# Side-chain replacements in a nanobody modelled against a Coriobacteriia protein

The nanobody covered a largely helical surface, rich in arginine and glutamate, on an integrase DNA-binding domain-containing protein from Coriobacteriia. The structures and binding effects described, however plausible, were computed and not measured.

Target sequence: MSILEEVLMEEYDRSLRISRAMEAENDSLPRGSVRKRMIGGRPYYYLQYRDGVHVKSEYVKAVDVDSVAQGIARRKENEAALKEQAKSRRQIVKALGRGYVDEHSRA

Starting nanobody: EVQLVESGGGLVQPGRSLTLSCAASGSISSMDVMGWYRQAPGKQRELVAAILRTADVYADSVKGRFTISRDNAKNSIYLQMNSLRPEDTALYYCARESQRPGGPTYWGQGTQVTVSS

Here is the predicted structure of the unmutated complex.
Amino acid sequence: MSILEEVLMEEYDRSLRISRAMEAENDSLPRGSVRKRMIGGRPYYYLQYRDGVHVKSEYVKAVDVDSVAQGIARRKENEAALKEQAKSRRQIVKALGRGYVDEHSRA
Amino acid sequence: EVQLVESGGGLVQPGRSLTLSCAASGSISSMDVMGWYRQAPGKQRELVAAILRTADVYADSVKGRFTISRDNAKNSIYLQMNSLRPEDTALYYCARESQRPGGPTYWGQGTQVTVSS
Repeated sequence: MSILEEVLMEEYDRSLRISRAMEAENDSLPRGSVRKRMIGGRPYYYLQYRDGVHVKSEYVKAVDVDSVAQGIARRKENEAALKEQAKSRRQIVKALGRGYVDEHSRA
Repeated sequence: EVQLVESGGGLVQPGRSLTLSCAASGSISSMDVMGWYRQAPGKQRELVAAILRTADVYADSVKGRFTISRDNAKNSIYLQMNSLRPEDTALYYCARESQRPGGPTYWGQGTQVTVSS
């Protein structure tokens, strides 16, 4: 195995580990969007998200709105980073040739 | 420049516990993965544990025995090592890794852990 192949395999393994960490974080982060509704001149907040084919709404206490919104933003940051990691892994596999086994389950 | 300083290594008997600490100087992005690696003589460096904010991952050989944690206020991570075995003997490194592909990895100097009777 060449030194270049060893470096590429190390980067692949690093990419998988980092992706696993981001996926693990996302398992505990909210998804969807926070919606504001004015009822009788008072604001009420709801988390709206997809669950399969259904759209669900859950009441969010005003004190929790910022925390939930930050979690949603963090989840989106992780999703974007996961896409970049997956793209990088595909480029590594291409450089190593068709014989390299890509992890098909959680990376 | 980011510097990582490990501490807490030492000589311990099998079955005992140690806590490793890693303090980072300078600002660390919340997008960085912090982790512990180890290298025994004649072996390749291997991942032990990594943490992103509060989410963690572990090598199979240490699951259930080691716990990684993070203290954001102190810019530090920790590795609680319980039920230590002779096979855990290694130089332990703290690492900071970017979530971005090809991003830099910063390494500490390492702290030695020796598990022997």

Residues were numbered sequentially along each chain, without an antibody numbering scheme. Every replacement was made in the binder, and each design was built on and compared with the current lead, initially the starting nanobody.

Design 1. Ala55 in CDR2, which rested against target Ala24 and Glu25, was changed to Arg. The modelled interaction got weaker. No reliable pose emerged; arginine may have been too bulky here, despite the nearby negative charge.

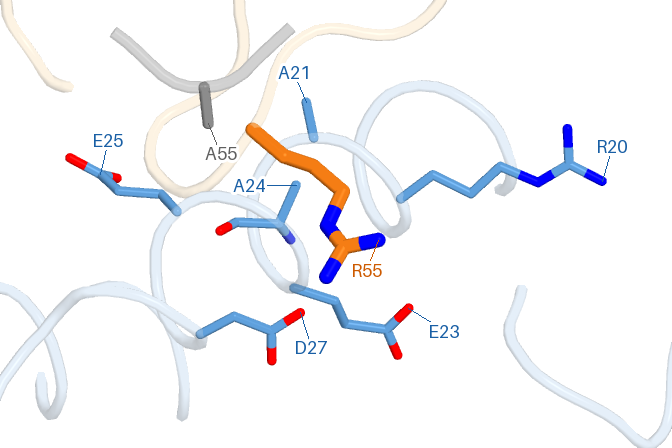
Ala55 to Arg overlaid on the earlier pose, with the old side chain gray, the new one orange and target residues, including Ala24 and Glu25, blue. Throughout, dashed lines are the polar contacts of just the one model drawn; the text counts only contacts that most of the models share.

Design 2. Ser30 to Gly altered a CDR1 residue whose backbone hydrogen-bonded to target Arg74. Predicted affinity was lower, and the binder could not be placed with confidence. Glycine retains the backbone bonding groups, so added loop flexibility was a possible cause.

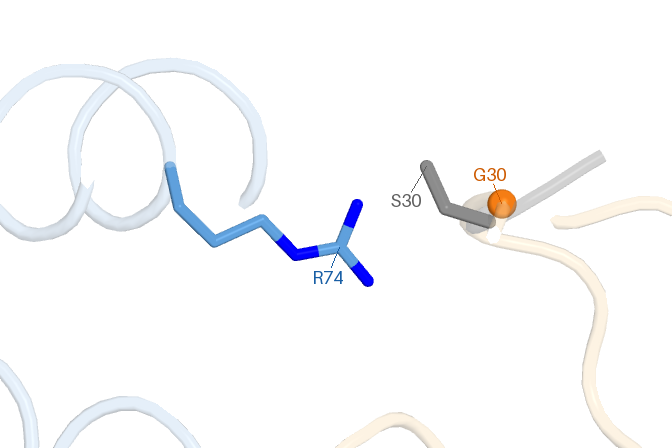
Ser30 to Gly overlaid on the earlier pose, beside target Arg74.

Design 3. Leu52 in CDR2, lying against target Ala21, Met22 and Glu25, was changed to Gln. The result was a predicted loss. The pose was uncertain, but a polar amide probably suited this partly nonpolar patch less well than leucine.

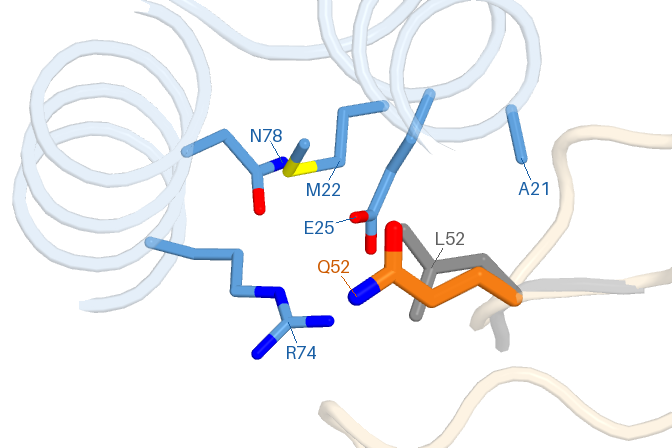
Leu52 to Gln overlaid on the earlier pose, with target Ala21, Met22 and Glu25.

Design 4. Gln99 to Ile replaced a CDR3 residue that contacted target Ile18 and Met22 and hydrogen-bonded to target Asn78 and, through its backbone, Gln85. The modelled interaction became much stronger, making this the current lead. Ile99 lost the Asn78 bond, kept the other contacts and added target Ala81, suggesting that a branched hydrocarbon better fitted this nonpolar cluster. Elsewhere, binder Gln44 gained packing and a hydrogen bond with target Arg106, and binder Arg53 a salt bridge with target Glu77.

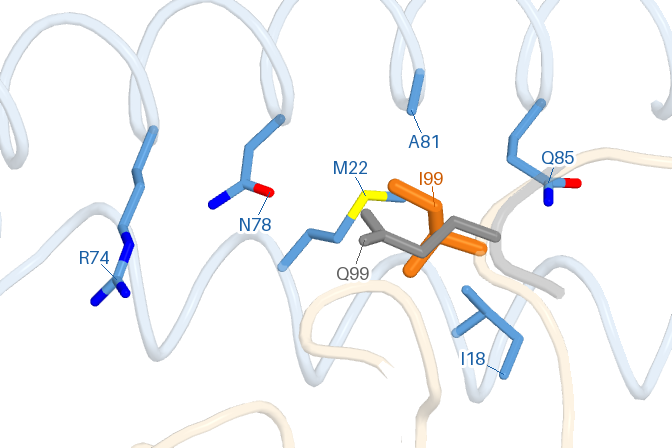
Gln99 to Ile among target Ile18, Met22, Asn78, Ala81 and Gln85.

Design 5. Asp56 in CDR2, which only grazed target Ala24, was changed to Thr. Predicted affinity was higher, and the replacement was carried forward. Thr56 remained just as peripheral. Binder Val57 gained contact with target Ala21, while binder Leu52 and Arg53 lost target Glu25 and Glu77, respectively. These contacts did not explain the gain, though removing a negative charge near target glutamates may have contributed.

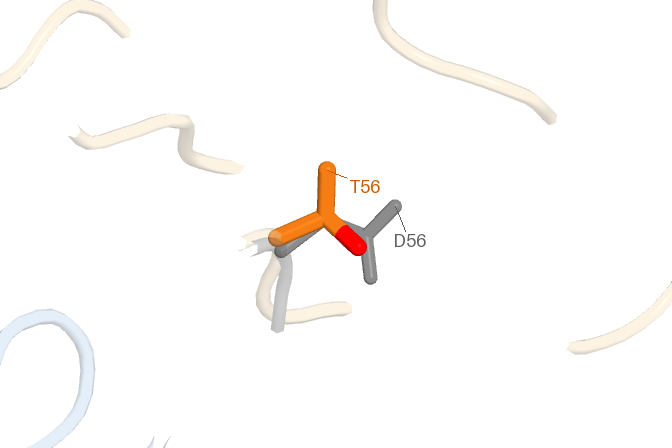
Asp56 to Thr, with no target residue near enough to be drawn.

Design 6. Gly103 to Lys added a side chain where CDR3 brushed target Arg14. Predicted affinity was about the same, and the current lead stood. Lys103 made only marginal contact with target Glu11 and Arg14, whose opposite charges perhaps offered no net benefit.

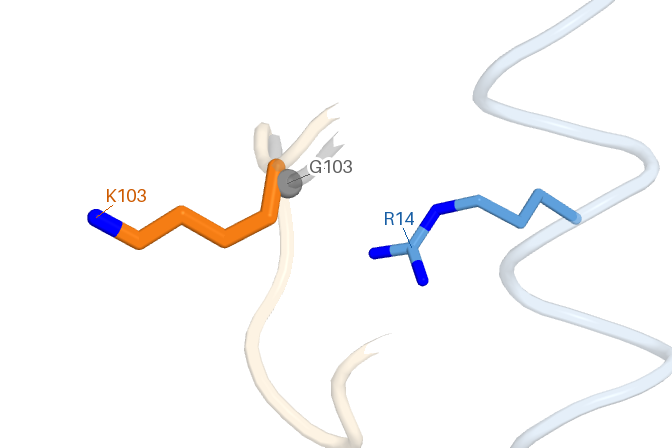
Gly103 to Lys beside target Arg14.

Design 7. Leu52 to Gly was combined with Pro101 to Glu. The leucine had covered target Ala21 and Met22, and the CDR3 proline target Glu84, Gln85 and Ser88. A large predicted loss followed, with no dependable pose. Lost nonpolar packing and repulsion from target Glu84 were both plausible, but could not be separated.

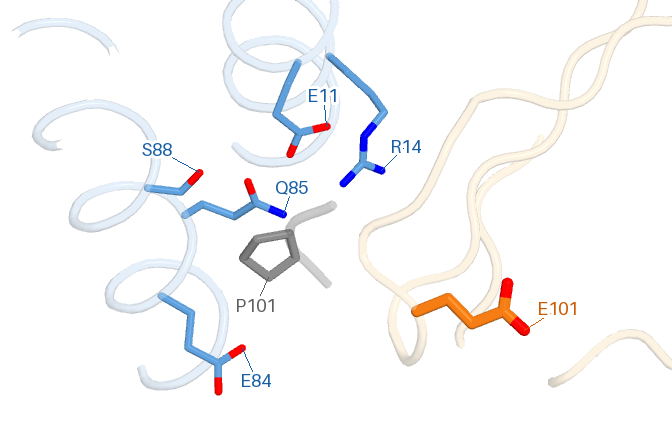
Pro101 to Glu overlaid on the earlier pose, with target Glu84, Gln85 and Ser88.

Design 8. Leu52, in contact with target Ala21 and Met22, was changed to His. This design was far inferior by the score. His52 hydrogen-bonded to target Glu25 but lost both nonpolar contacts, apparently a poor exchange.

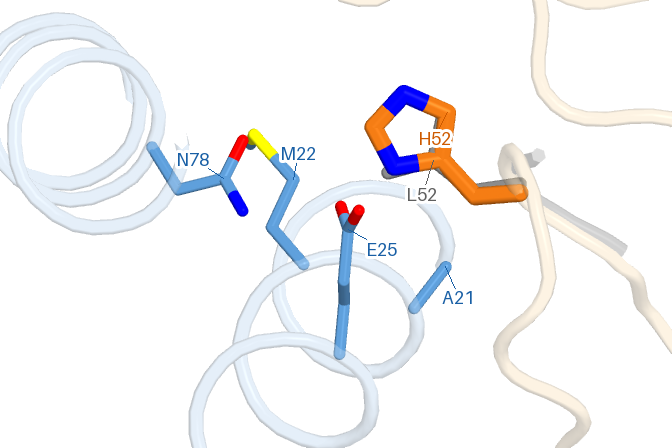
Leu52 to His with target Ala21, Met22 and Glu25.

Design 9. Val33 to Ile enlarged a CDR1 side chain that met target Ile18 and Ala21. The replacement was expected to hurt. Ile33 kept both contacts, but binder Glu97 no longer lay against target Arg14 and Ile18, so the extra carbon may have crowded it.

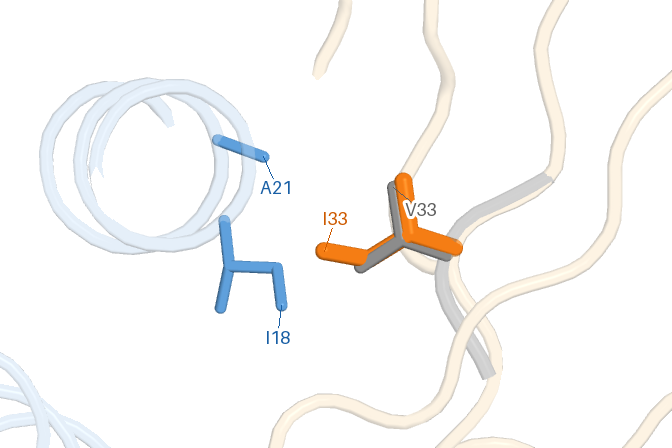
Val33 to Ile beside target Ile18 and Ala21.

Design 10. Arg53 to Gln and Thr56 to Lys were made together in CDR2. Arg53 had formed a salt bridge with target Glu25, hydrogen-bonded to target Asn78 and pressed against the like-charged target Arg74; Thr56 had skimmed target Ala24. The modelled interaction was essentially unchanged, and neither replacement was kept. Gln53 touched only target Glu25, Lys56 had no steady partner, and binder Ser30 regained its backbone bond to target Arg74. Relief of repulsion may have offset the lost bonds.

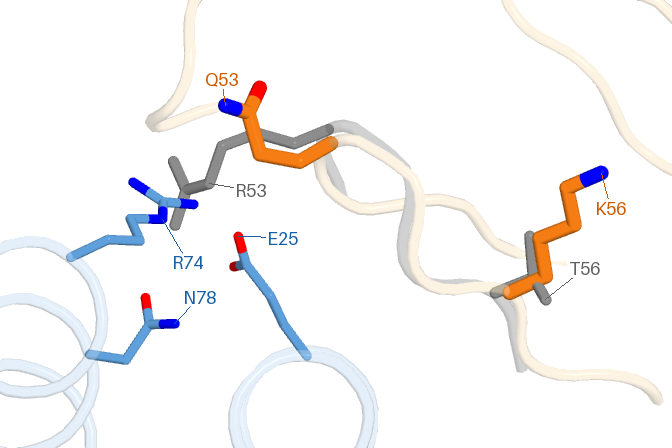
Arg53 to Gln and Thr56 to Lys, with target Glu25, Arg74 and Asn78.

Design 11. Leu52 to Ile moved the branch point of the side chain facing target Ala21 and Met22. Predicted affinity was lower. Ile52 reached only Ala21, suggesting that shape mattered here as well as hydrophobicity.

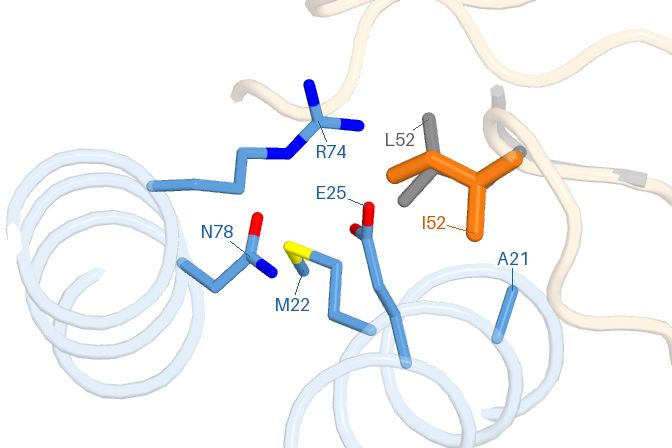
Leu52 to Ile with target Ala21, Met22 and Glu25.

Design 12. Leu52, seated on target Ala21 and Met22, was changed to Arg. The modelled interaction got much weaker. Arg52 kept Met22, formed a salt bridge with target Glu25 and hydrogen-bonded to target Asn78. However, both it and binder Val57 lost target Ala21, and binder Arg53 lost its own bond to Asn78. The new polar contacts probably could not repay the disturbed packing.

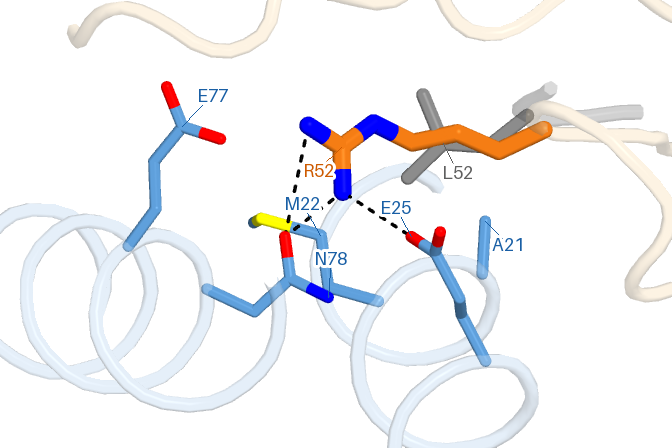
Leu52 to Arg with target Ala21, Met22, Glu25 and Asn78.

Design 13. Gly103, at the fringe of target Arg14, was changed to Asp. This brought a large predicted loss. Asp103 scarcely reached Arg14 and formed no salt bridge; elsewhere, binder Gln44 lost packing with target Arg106 and binder Arg53 paired with target Glu77. The contacts left the size of the loss unexplained, although repulsion from target Glu11 would fit the tolerance of lysine here.

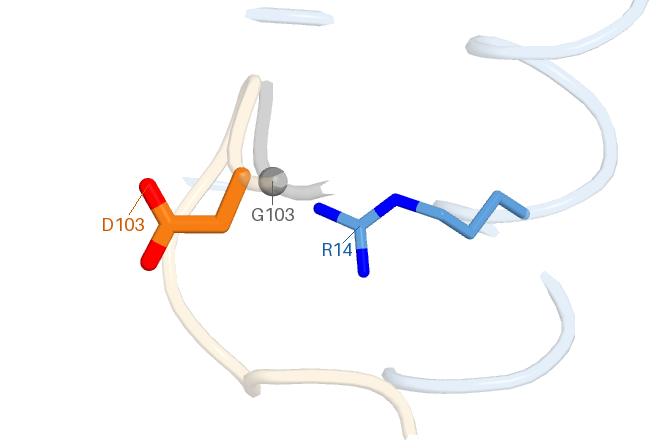
Gly103 to Asp beside target Arg14.

Design 14. Glu97 to Asp was paired with Pro101 to Gly in CDR3. Glu97 had lain along target Arg14 and Ile18 and formed a salt bridge with target Arg17, while Pro101 had met target Glu84, Gln85 and Ser88. Predicted affinity was much lower. The binder adopted a different pose, with Asp97 hydrogen-bonded to target His104 and Gly101 grazing target Arg98. A shorter acid, a looser loop or both may have undermined the original site.

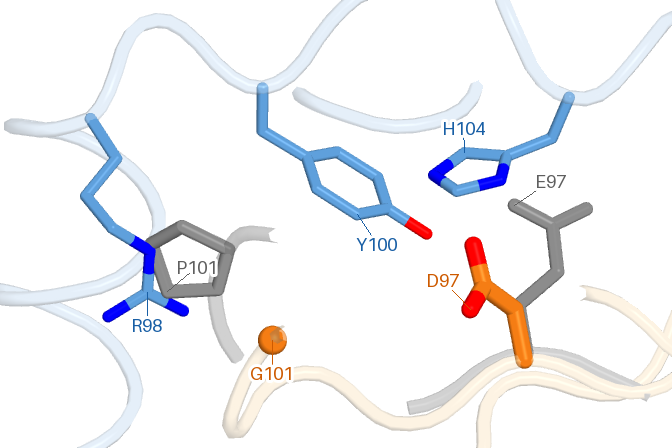
Glu97 to Asp and Pro101 to Gly near target Arg98, Tyr100 and His104, with the old binder overlaid on the new pose.

Design 15. Arg53 to Pro accompanied Thr54 to Asn. Arg53 had engaged target Glu25, Arg74 and Asn78, whereas Thr54 had no consistent contact. The pair gave a predicted gain and entered the current lead. Pro53 rested on target Arg74 without a like charge. Asn54 hydrogen-bonded to target Glu25, made backbone bonds with target Glu25 and Ser28, and touched target Leu29. Binder Ser30 and Leu52 recovered target Arg74 and Glu25, respectively, while binder Ala55 and Val57 lost target Ala24 and Arg20. Reduced repulsion and new hydrogen bonds may both have helped, but neither replacement was tested alone.

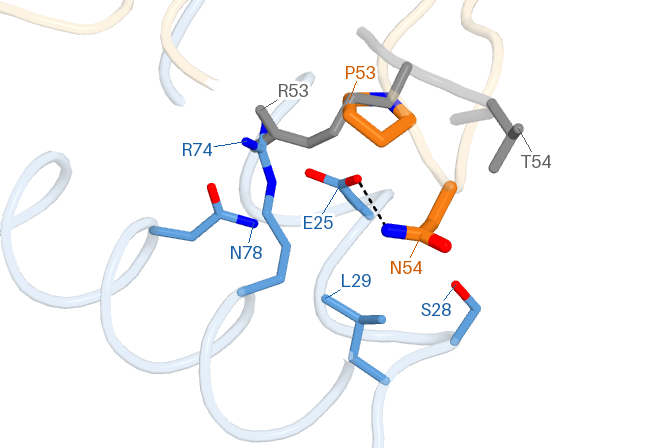
Arg53 to Pro and Thr54 to Asn, with target Glu25, Ser28, Leu29 and Arg74.

Design 16. Pro101, set against target Glu84, Gln85 and Ser88, was changed to Asn. This was expected to hurt greatly. No trustworthy pose was obtained; the proline ring may have supplied both packing and a fixed bend in CDR3.

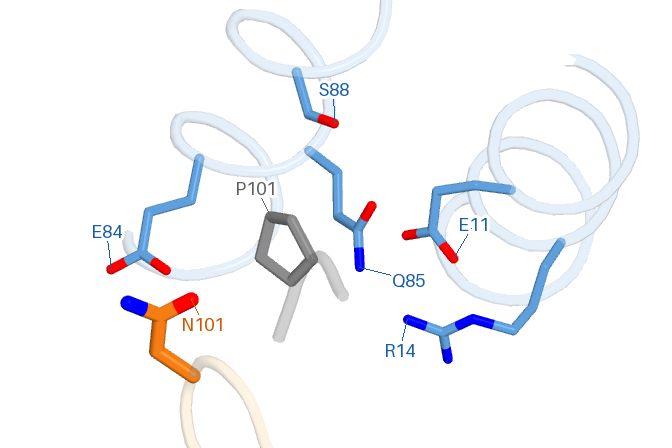
Pro101 to Asn overlaid on the earlier pose, with target Glu84, Gln85 and Ser88.

Design 17. Pro101 to Met offered a longer nonpolar side chain to target Glu84, Gln85 and Ser88. By the score, it was far inferior. Met101 kept Glu84 and Ser88 and added a backbone bond to Glu84, but lost Gln85. Binder Gln44 also left target Arg106, and binder Glu97 left target Arg14. Hydrophobicity alone seemed unable to substitute for proline's geometry.

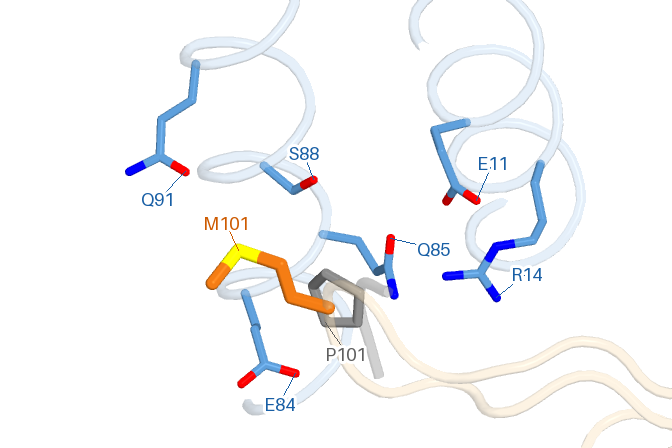
Pro101 to Met with target Glu84, Gln85 and Ser88.

Design 18. Val57 to Tyr, at a CDR2 contact with target Ala21, was combined with Pro101 to Asn, at the contact with target Glu84, Gln85 and Ser88. The modelled interaction was much weaker and the pose unresolved. Asn101 alone had already caused a large predicted loss, so the tyrosine's effect remained unknown.

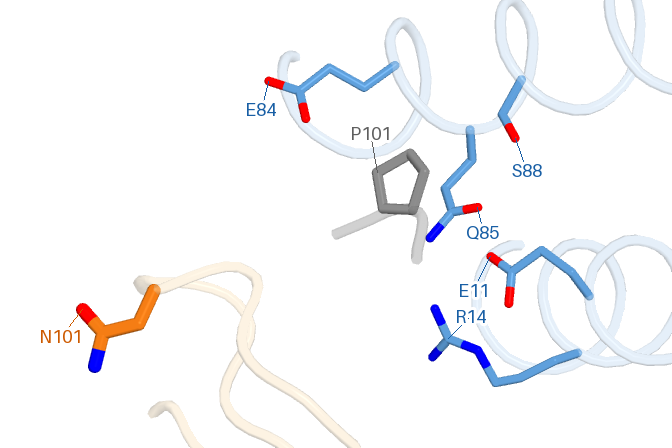
Pro101 to Asn superimposed on the earlier pose, near target Glu84, Gln85 and Ser88.

Design 19. Gly102 in CDR3, whose backbone hydrogen-bonded to target Glu11, was changed to Ala. Predicted affinity stayed level, and the current lead was retained. Ala102 preserved the bond, and binder Arg100 gained a backbone bond to target Gln85. The methyl group appeared to be tolerated without benefit.

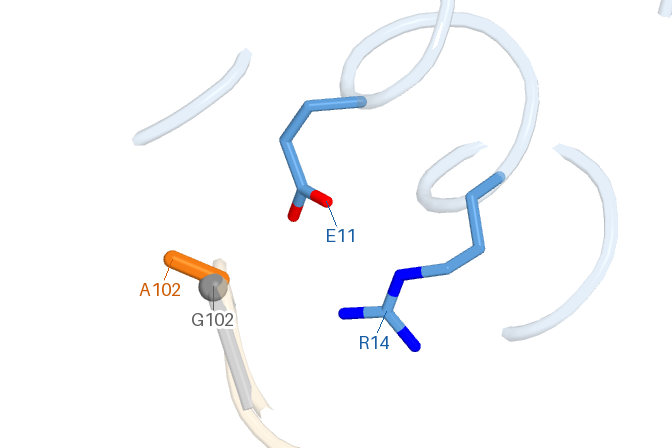
Gly102 to Ala with target Glu11 and Arg14.

Design 15 was the best overall, carrying Gln99 to Ile, Asp56 to Thr, Arg53 to Pro and Thr54 to Asn. Its predicted affinity was far higher than that of the start, and its interface was modelled with confidence.

Final nanobody: EVQLVESGGGLVQPGRSLTLSCAASGSISSMDVMGWYRQAPGKQRELVAAILPNATVYADSVKGRFTISRDNAKNSIYLQMNSLRPEDTALYYCARESIRPGGPTYWGQGTQVTVSS

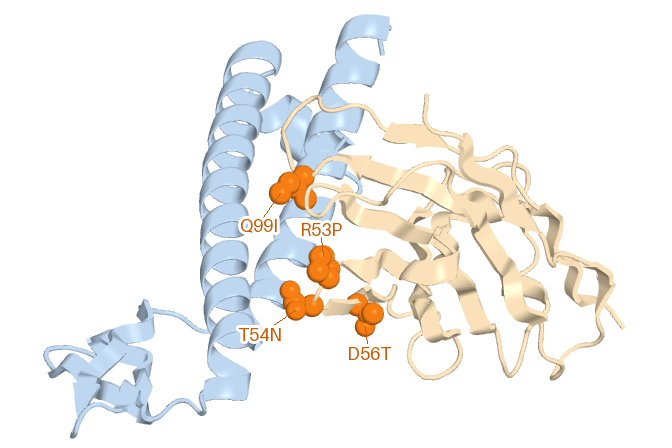
The whole final complex, with the target pale blue, the binder pale orange and side chains differing from the start as orange spheres.

The predictions favored closely fitted nonpolar side chains over target Ile18, Ala21, Met22 and Ala81: isoleucine at binder position 99, leucine at 52 and valine at 33. They also favored binder Pro101 against target Glu84, Gln85 and Ser88, the binder pair Pro53 and Asn54 near target Arg74 and Glu25, and threonine over aspartate at binder position 56. Binder Tyr37, Leu47 and Glu97 surrounded target Arg17, although none was tested individually. The predictions argued against polar, charged or differently branched residues at binder position 52, even when they added bonds, and against replacing Pro101 or introducing Asp103, Arg55 or Gly30 into the binder.